Mutations in a nanobody designed against a sulfurtransferase

Target, a sulfurtransferase from an Actinomycetes bacterium: MTGEELAGRIEQGTVTVLDVRSRDEFSGEAGYPCDPRQGHIPGAAHLEWSDLYAGEGRPHAAGTIRRLLAERGIDAERPIVAYCHSGQRSEFAVVALRSAGLEAENYEGSWHEWSRRDES

Starting binder, a nanobody numbered sequentially along its chain: QVQLQESGGGLVQAGGSLRLTCALSERNLKIFAMGWFRQPPGKEREFVASLIWPLGRTHYTDSVKGRFTISRDNAENTLYLQMNSLKTEDTAVYYCAAGEGDGVEDPEYYDYWGQGTQVTVSS

Predicted structure:
Amino acid sequence: MTGEELAGRIEQGTVTVLDVRSRDEFSGEAGYPCDPRQGHIPGAAHLEWSDLYAGEGRPHAAGTIRRLLAERGIDAERPIVAYCHSGQRSEFAVVALRSAGLEAENYEGSWHEWSRRDES
Amino acid sequence: QVQLQESGGGLVQAGGSLRLTCALSERNLKIFAMGWFRQPPGKEREFVASLIWPLGRTHYTDSVKGRFTISRDNAENTLYLQMNSLKTEDTAVYYCAAGEGDGVEDPEYYDYWGQGTQVTVSS
């Protein structure tokens, strides 16, 4: 999925956007110096990718994943678009979300691409 | 408090092999990537190889492809670098690194570092 496609879906309200980075990256308190700005995609929910896993390469059971989303008020009835900094952590998050039977996609450009869209 | 300890460095003749080992002091499920970097004499630290720890996906700098292999042992909580067909240009201090961010060639993405192990390749 491209940043232009994601922006369109956000405008239409057809997806849940999920930031799977650390809490400090989400808040903008931490981040990579190469990025022109810090923060998160407007309207994104937050769930760190590692919270979806019970161990290395082992997603939590589907019920646990759905409970985690519900506890954070994350709307799982719409397709979830996960992102991180450069799409690697979020690819792993998508695997876990799909293992729970959720419709999920990876925004591969992630914060690296998104943070550059507003420079002009 | 993740600590990294390298071992396996030493002196080897060109064409030879060495296996570097990096022991992690504890499991940390937030670690996403591990890697090896090296600092040749008089040069800046440079990327050698990385592994996305949970999935085992690997990346290599071009100069070591086909000669070096990064791997892990989940049971031992250990990262390896198998170095074959060594060249004098491979002489460097080798560092093990681990990070909670996306695993890439940039050392800024790694949060934890070992103290380094010397590899010297003689002609």

All structures and effects on binding were computed, not measured.

(1) Introduced into the starting binder, tyrosine in place of Phe32 (CDR1) and aspartate in place of Glu100 (CDR3) produced no net change in predicted binding. Tyr32 kept contact with target Trp49 and hydrogen-bonded to Ser50, but left Gln88 and Arg89. Asp100 formed a salt bridge with target Arg89 while approaching the like-charged Glu25. The pose shifted, costing binder Arg27 and Trp53 their bonds to target Glu56. Gains and losses apparently cancelled, and the starting binder remained the working design.

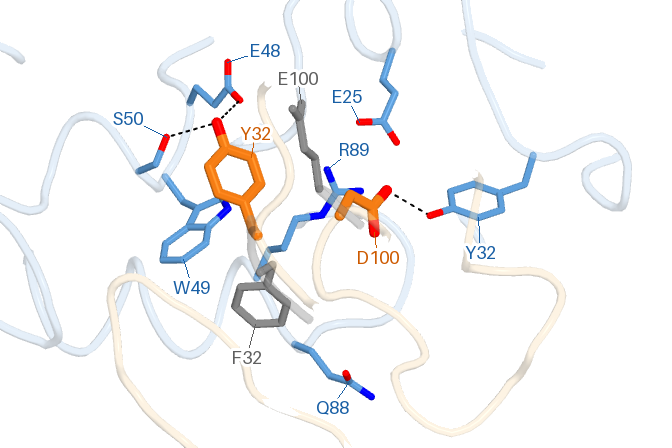
Tyrosine in place of Phe32 and aspartate in place of Glu100 near target Trp49, Ser50 and Arg89, with old side chains gray, new ones orange and target residues blue. Throughout, dashed lines are the polar contacts of just the one model drawn; the description keeps to bonds found in a majority of the models.

(2) With the working design as the baseline, histidine in place of Phe32, aspartate in place of Glu100 and serine in place of Tyr109 (CDR3) left predicted affinity about level. His32 lay against target Trp49, Arg89 and Phe92. Asp100 hydrogen-bonded to target Trp49 but sat near the negative Glu48, and Ser109 traded packing on target Tyr32 for a hydrogen bond to it. These exchanges seemed to balance, and none was kept.

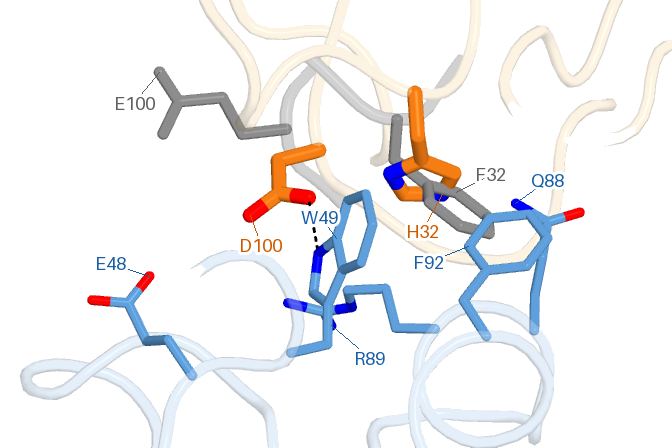
Histidine in place of Phe32 and aspartate in place of Glu100, with target Glu48, Trp49, Arg89 and Phe92.

(3) The variant with methionine in place of Arg27 (CDR1) and asparagine in place of Gly101 (CDR3) had essentially no effect on modelled binding. Uncharged methionine gave up the salt bridge to target Glu56, although binder Asn74 gained a hydrogen bond there. Asn101 rested on target Tyr32 and Arg89, which glycine had only grazed, and hydrogen-bonded to Arg89. This may have offset the lost charge pair. The working design was unchanged.

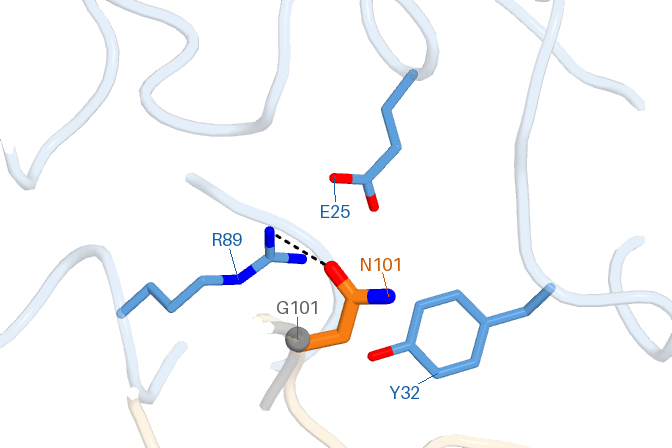
Asparagine in place of Gly101, with target Glu25, Tyr32 and Arg89.

(4) The variant with asparagine in place of Arg57 (CDR2) was predicted to bind about as well as the working design. The shorter, neutral side chain lost the salt bridge to target Glu91 and found no lasting contact, suggesting that this bridge contributed little. Arg57 was retained.

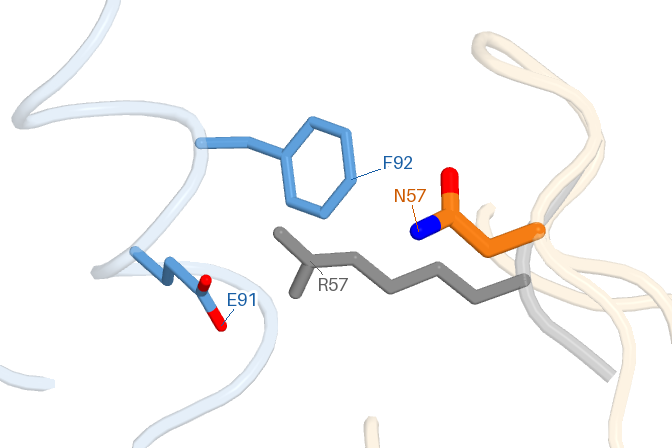
Asparagine in place of Arg57, with target Glu91 and Phe92.

(5) The complex bearing histidine in place of Ile31 (CDR1) and threonine in place of Gly103 (CDR3) was predicted to be looser than that of the working design. Ile31 had only brushed target Trp49, and Gly103 had no regular contact. The variant could not be placed reliably on the target, so contacts did not explain the loss, though threonine may have restricted a loop shape that glycine allowed. Both mutations were dropped.

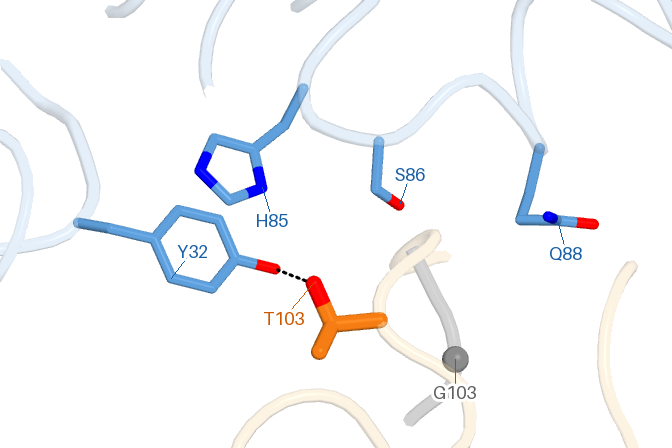
Threonine in place of Gly103, with target Tyr32, His85, Ser86 and Gln88.

(6) Bearing threonine in place of Asn28 (CDR1), arginine in place of Trp53 and isoleucine in place of Pro54 (both CDR2), the binder had roughly unchanged predicted strength. Position 28 stayed clear of the target. Arg53 replaced a hydrogen bond to target Glu56 with a salt bridge, but binder Arg27 lost its own bridge to that residue. Ile54 covered target Trp49 and Phe92 as proline had. The variant largely substituted equivalent contacts and was not adopted.

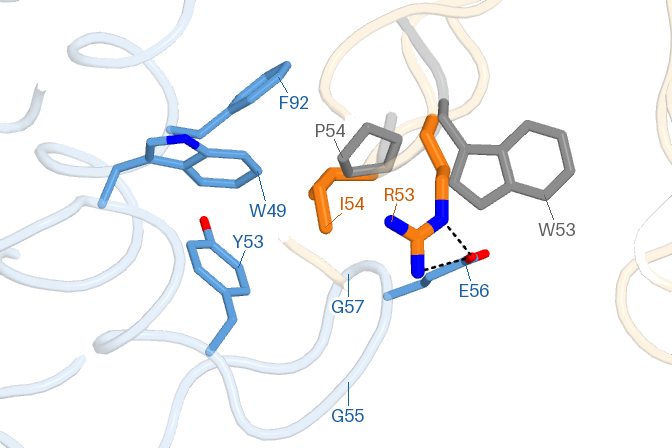
Isoleucine in place of Pro54 and arginine in place of Trp53, with target Trp49, Glu56 and Phe92.

(7) Introduced into the working design, tyrosine in place of Leu55 (CDR2) and alanine in place of Pro107 (CDR3) produced a gain in predicted binding. Leucine had packed only on target Phe92, whereas the larger tyrosine also reached target Tyr53 and Gly57 and hydrogen-bonded to Tyr53. Binder Ile52 settled against Phe92 as well, and position 107 made no steady contact. Broader coverage of this aromatic patch plausibly helped, although the mutations were not tested separately. Both entered the working design.

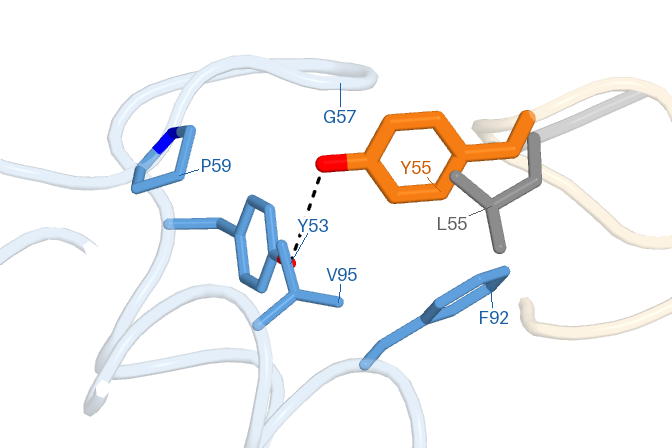
Tyrosine in place of Leu55, with target Tyr53, Gly57, Phe92 and Val95.

(8) With this new baseline, leucine in place of Gly99 (CDR3) raised predicted affinity. Neither residue was in steady contact with the target. Further along the loop, however, the backbones of binder Gly103 and Val104 gained hydrogen bonds to target Gln88, and Val104 packed against it. Leucine is less flexible than glycine and may have held CDR3 in a better-fitting shape. It was carried forward.

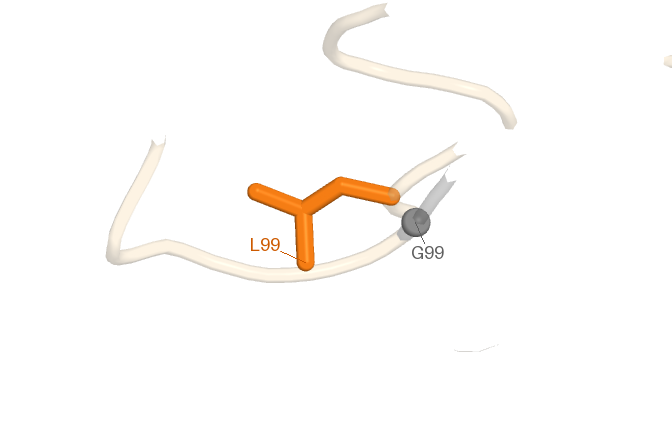
Leucine in place of Gly99, with no target residue near enough to be shown.

(9) The variant with serine in place of Asp102 (CDR3) and leucine in place of Tyr109 sharply reduced modelled binding. In the working design, Asp102 nestled against the target segment from Cys84 to Arg89. It hydrogen-bonded to the backbone of His85, Ser86, Gly87 and Arg89 and to the Ser86 side chain, and formed a salt bridge with Arg89. Tyr109 lay on target Tyr32. No dependable binding arrangement emerged for the variant. Short, neutral serine probably could not replace the carboxylate, though Leu109 may have contributed. Neither was kept.

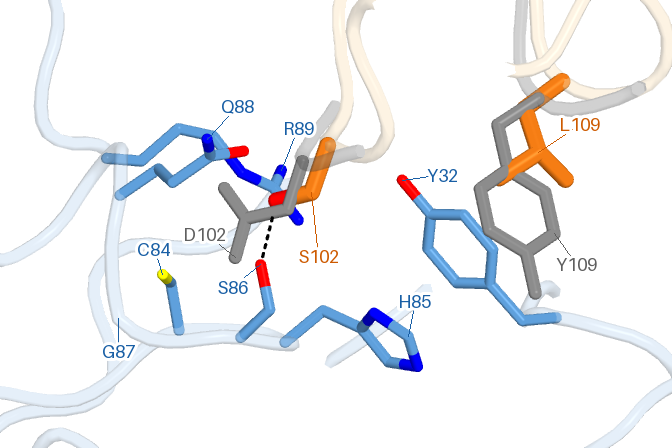
Serine in place of Asp102 and leucine in place of Tyr109, with target Tyr32 and Cys84 through Arg89.

(10) The variant with phenylalanine in place of Asp102 was predicted to bind far worse, and its position on the target was uncertain. This single mutation isolated the importance of the aspartate. A nonpolar ring offers neither a charge for target Arg89 nor ordinary hydrogen-bond acceptors for the neighboring backbone, which likely explained the loss. Asp102 stayed.

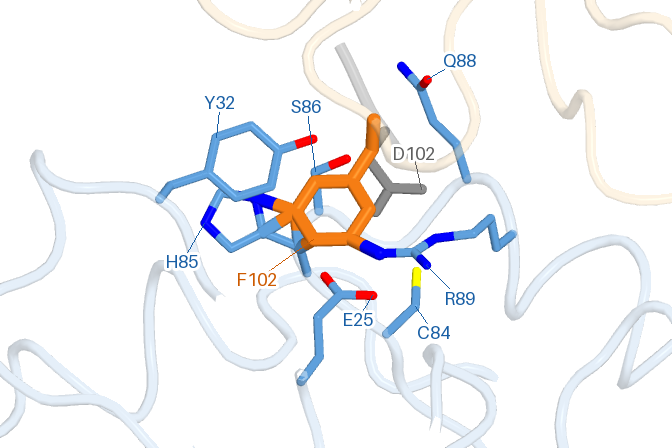
Phenylalanine in place of Asp102, with target Cys84, His85, Ser86 and Arg89.

(11) The complex bearing tyrosine in place of Arg27, methionine in place of Ile31 and glutamine in place of Asp102 was predicted to be much looser, with no reliable pose. The mutations removed the charges that had paired with target Glu56 and Arg89. Because Arg27 had been replaced without a net loss in variant 3, the longer, neutral Gln102 was the likeliest cause, although it was not isolated. The variant was discarded.

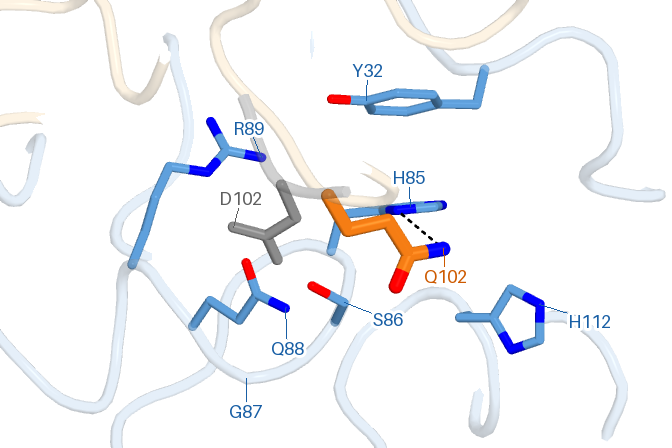
Glutamine in place of Asp102, with target His85, Ser86, Gly87 and Arg89.

(12) Bearing tryptophan in place of Asp102, the binder was predicted to bind far less strongly. No trustworthy contacts could be assigned. The bulky, uncharged indole presumably could not enter the polar site that had held the aspartate against target Ser86 and Arg89. The working design stood.

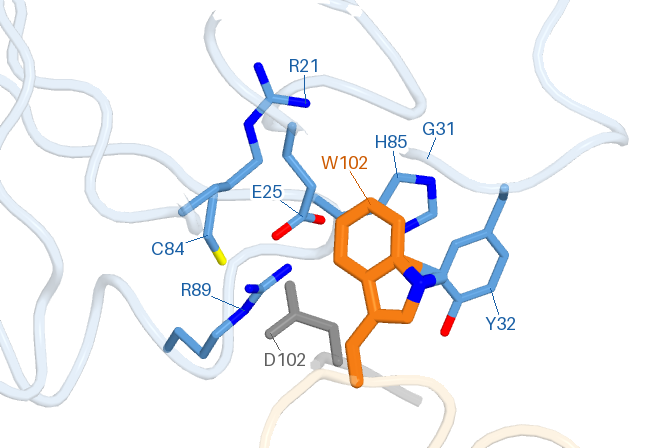
Tryptophan in place of Asp102, with target Tyr32, Cys84, His85 and Arg89.

(13) Introduced into the working design, proline in place of Leu29 (CDR1), arginine in place of Tyr55 and glutamate in place of Asp106 (CDR3) produced a gain in predicted binding. Pro29, like leucine, only skimmed target Trp49 and Ser50, and position 106 remained off the interface. Arg55 kept tyrosine's contact with target Phe92 but not those with Gly57 and Val95, and binder Val104 stopped packing on target Gln88. The contacts did not account for the gain, but position 55 evidently did not require an aromatic ring. All three mutations were carried forward.

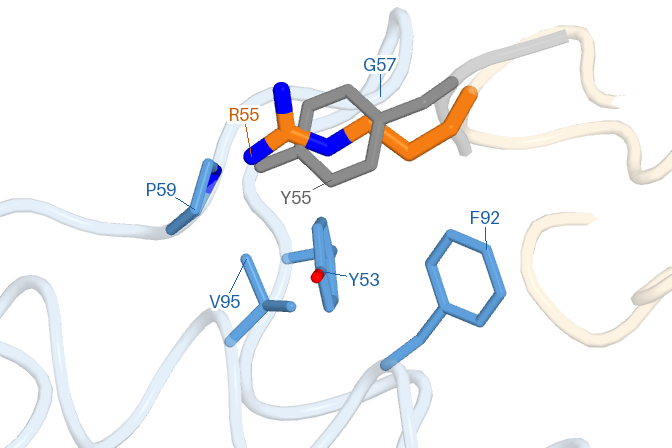
Arginine in place of Tyr55, with target Gly57, Phe92 and Val95.

(14) With the updated working design as the baseline, tyrosine in place of Asp102 greatly lowered predicted affinity and left the pose unresolved. A hydroxyl on a large ring apparently could not reproduce the compact carboxylate's bonds to the target backbone and Arg89. The mutation was dropped.

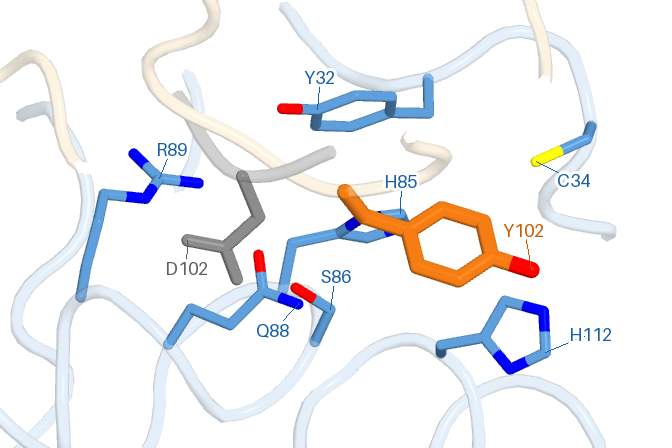
Tyrosine in place of Asp102, with target His85, Ser86, Gln88 and Arg89.

(15) The variant with tyrosine in place of Phe32, isoleucine in place of Pro54 and glutamate in place of Asp102 reduced modelled binding. Tyr32 kept phenylalanine's contacts. Ile54 added packing on target Tyr53, Gly57 and Phe92 but lost the backbone hydrogen bond to Gly57. Glu102 preserved the salt bridge to target Arg89, yet exchanged hydrogen bonds to the Gly87 and Arg89 backbone for one to that of Gln88, while binder Gly103 lost its bond to Gln88. The retained charge may have preserved the pose while the extra length spoiled the fit, but no mutation was isolated. None was kept.

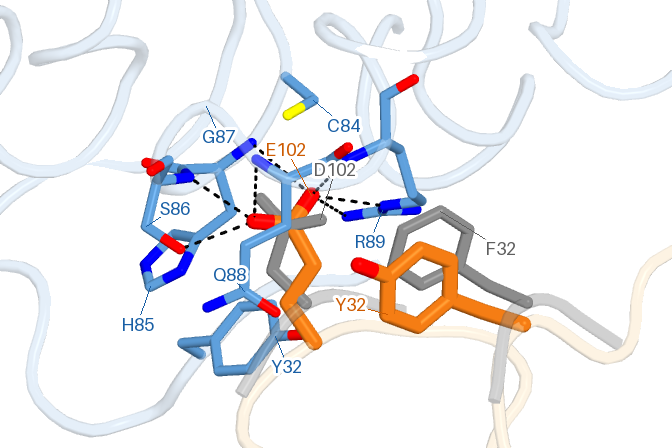
Glutamate in place of Asp102 and tyrosine in place of Phe32, with target Tyr32 and Cys84 through Arg89.

Variant 13 was the best design overall, with a confidently modelled interface and far better predicted binding than the starting binder. It had accumulated Pro29, Arg55, Leu99, Glu106 and Ala107.

Final binder: QVQLQESGGGLVQAGGSLRLTCALSERNPKIFAMGWFRQPPGKEREFVASLIWPRGRTHYTDSVKGRFTISRDNAENTLYLQMNSLKTEDTAVYYCAALEGDGVEEAEYYDYWGQGTQVTVSS

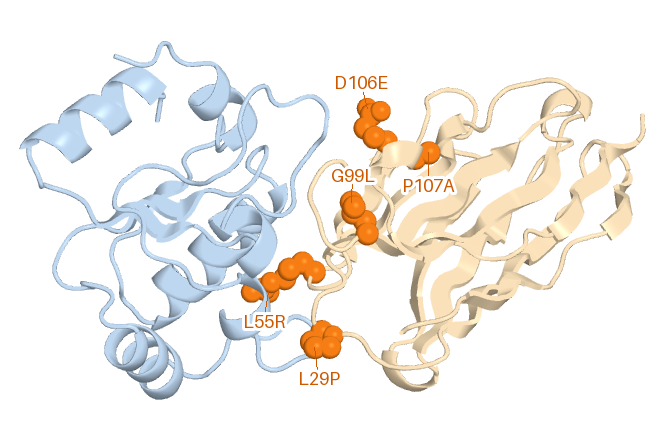
The whole final complex, with the target pale blue, the binder pale orange and side chains that differ from the start as orange spheres.

Above all, the predictions favored aspartate at binder position 102, a short acidic side chain that engaged the target backbone from His85 to Arg89 and paired with Arg89. They disfavored aromatic residues there, and the variants containing serine, glutamine or glutamate also fared worse. Leu99 was favored, apparently for helping the backbone of Gly103 and Val104 meet target Gln88, while the pairing of His31 with Thr103 was disfavored.

The best model also covered target Trp49 and Phe92 with the nonpolar binder residues Phe32, Ile52 and Pro54, assisted by Arg55, and laid Tyr109 on target Tyr32. Binder Arg27, Lys30 and Arg57 met target Glu56, Glu48 and Glu91, respectively, although the bridges from Arg27 and Arg57 appeared dispensable. Overall, the predictions favored preserving the aspartate and the nonpolar packing while adjusting the loops around them.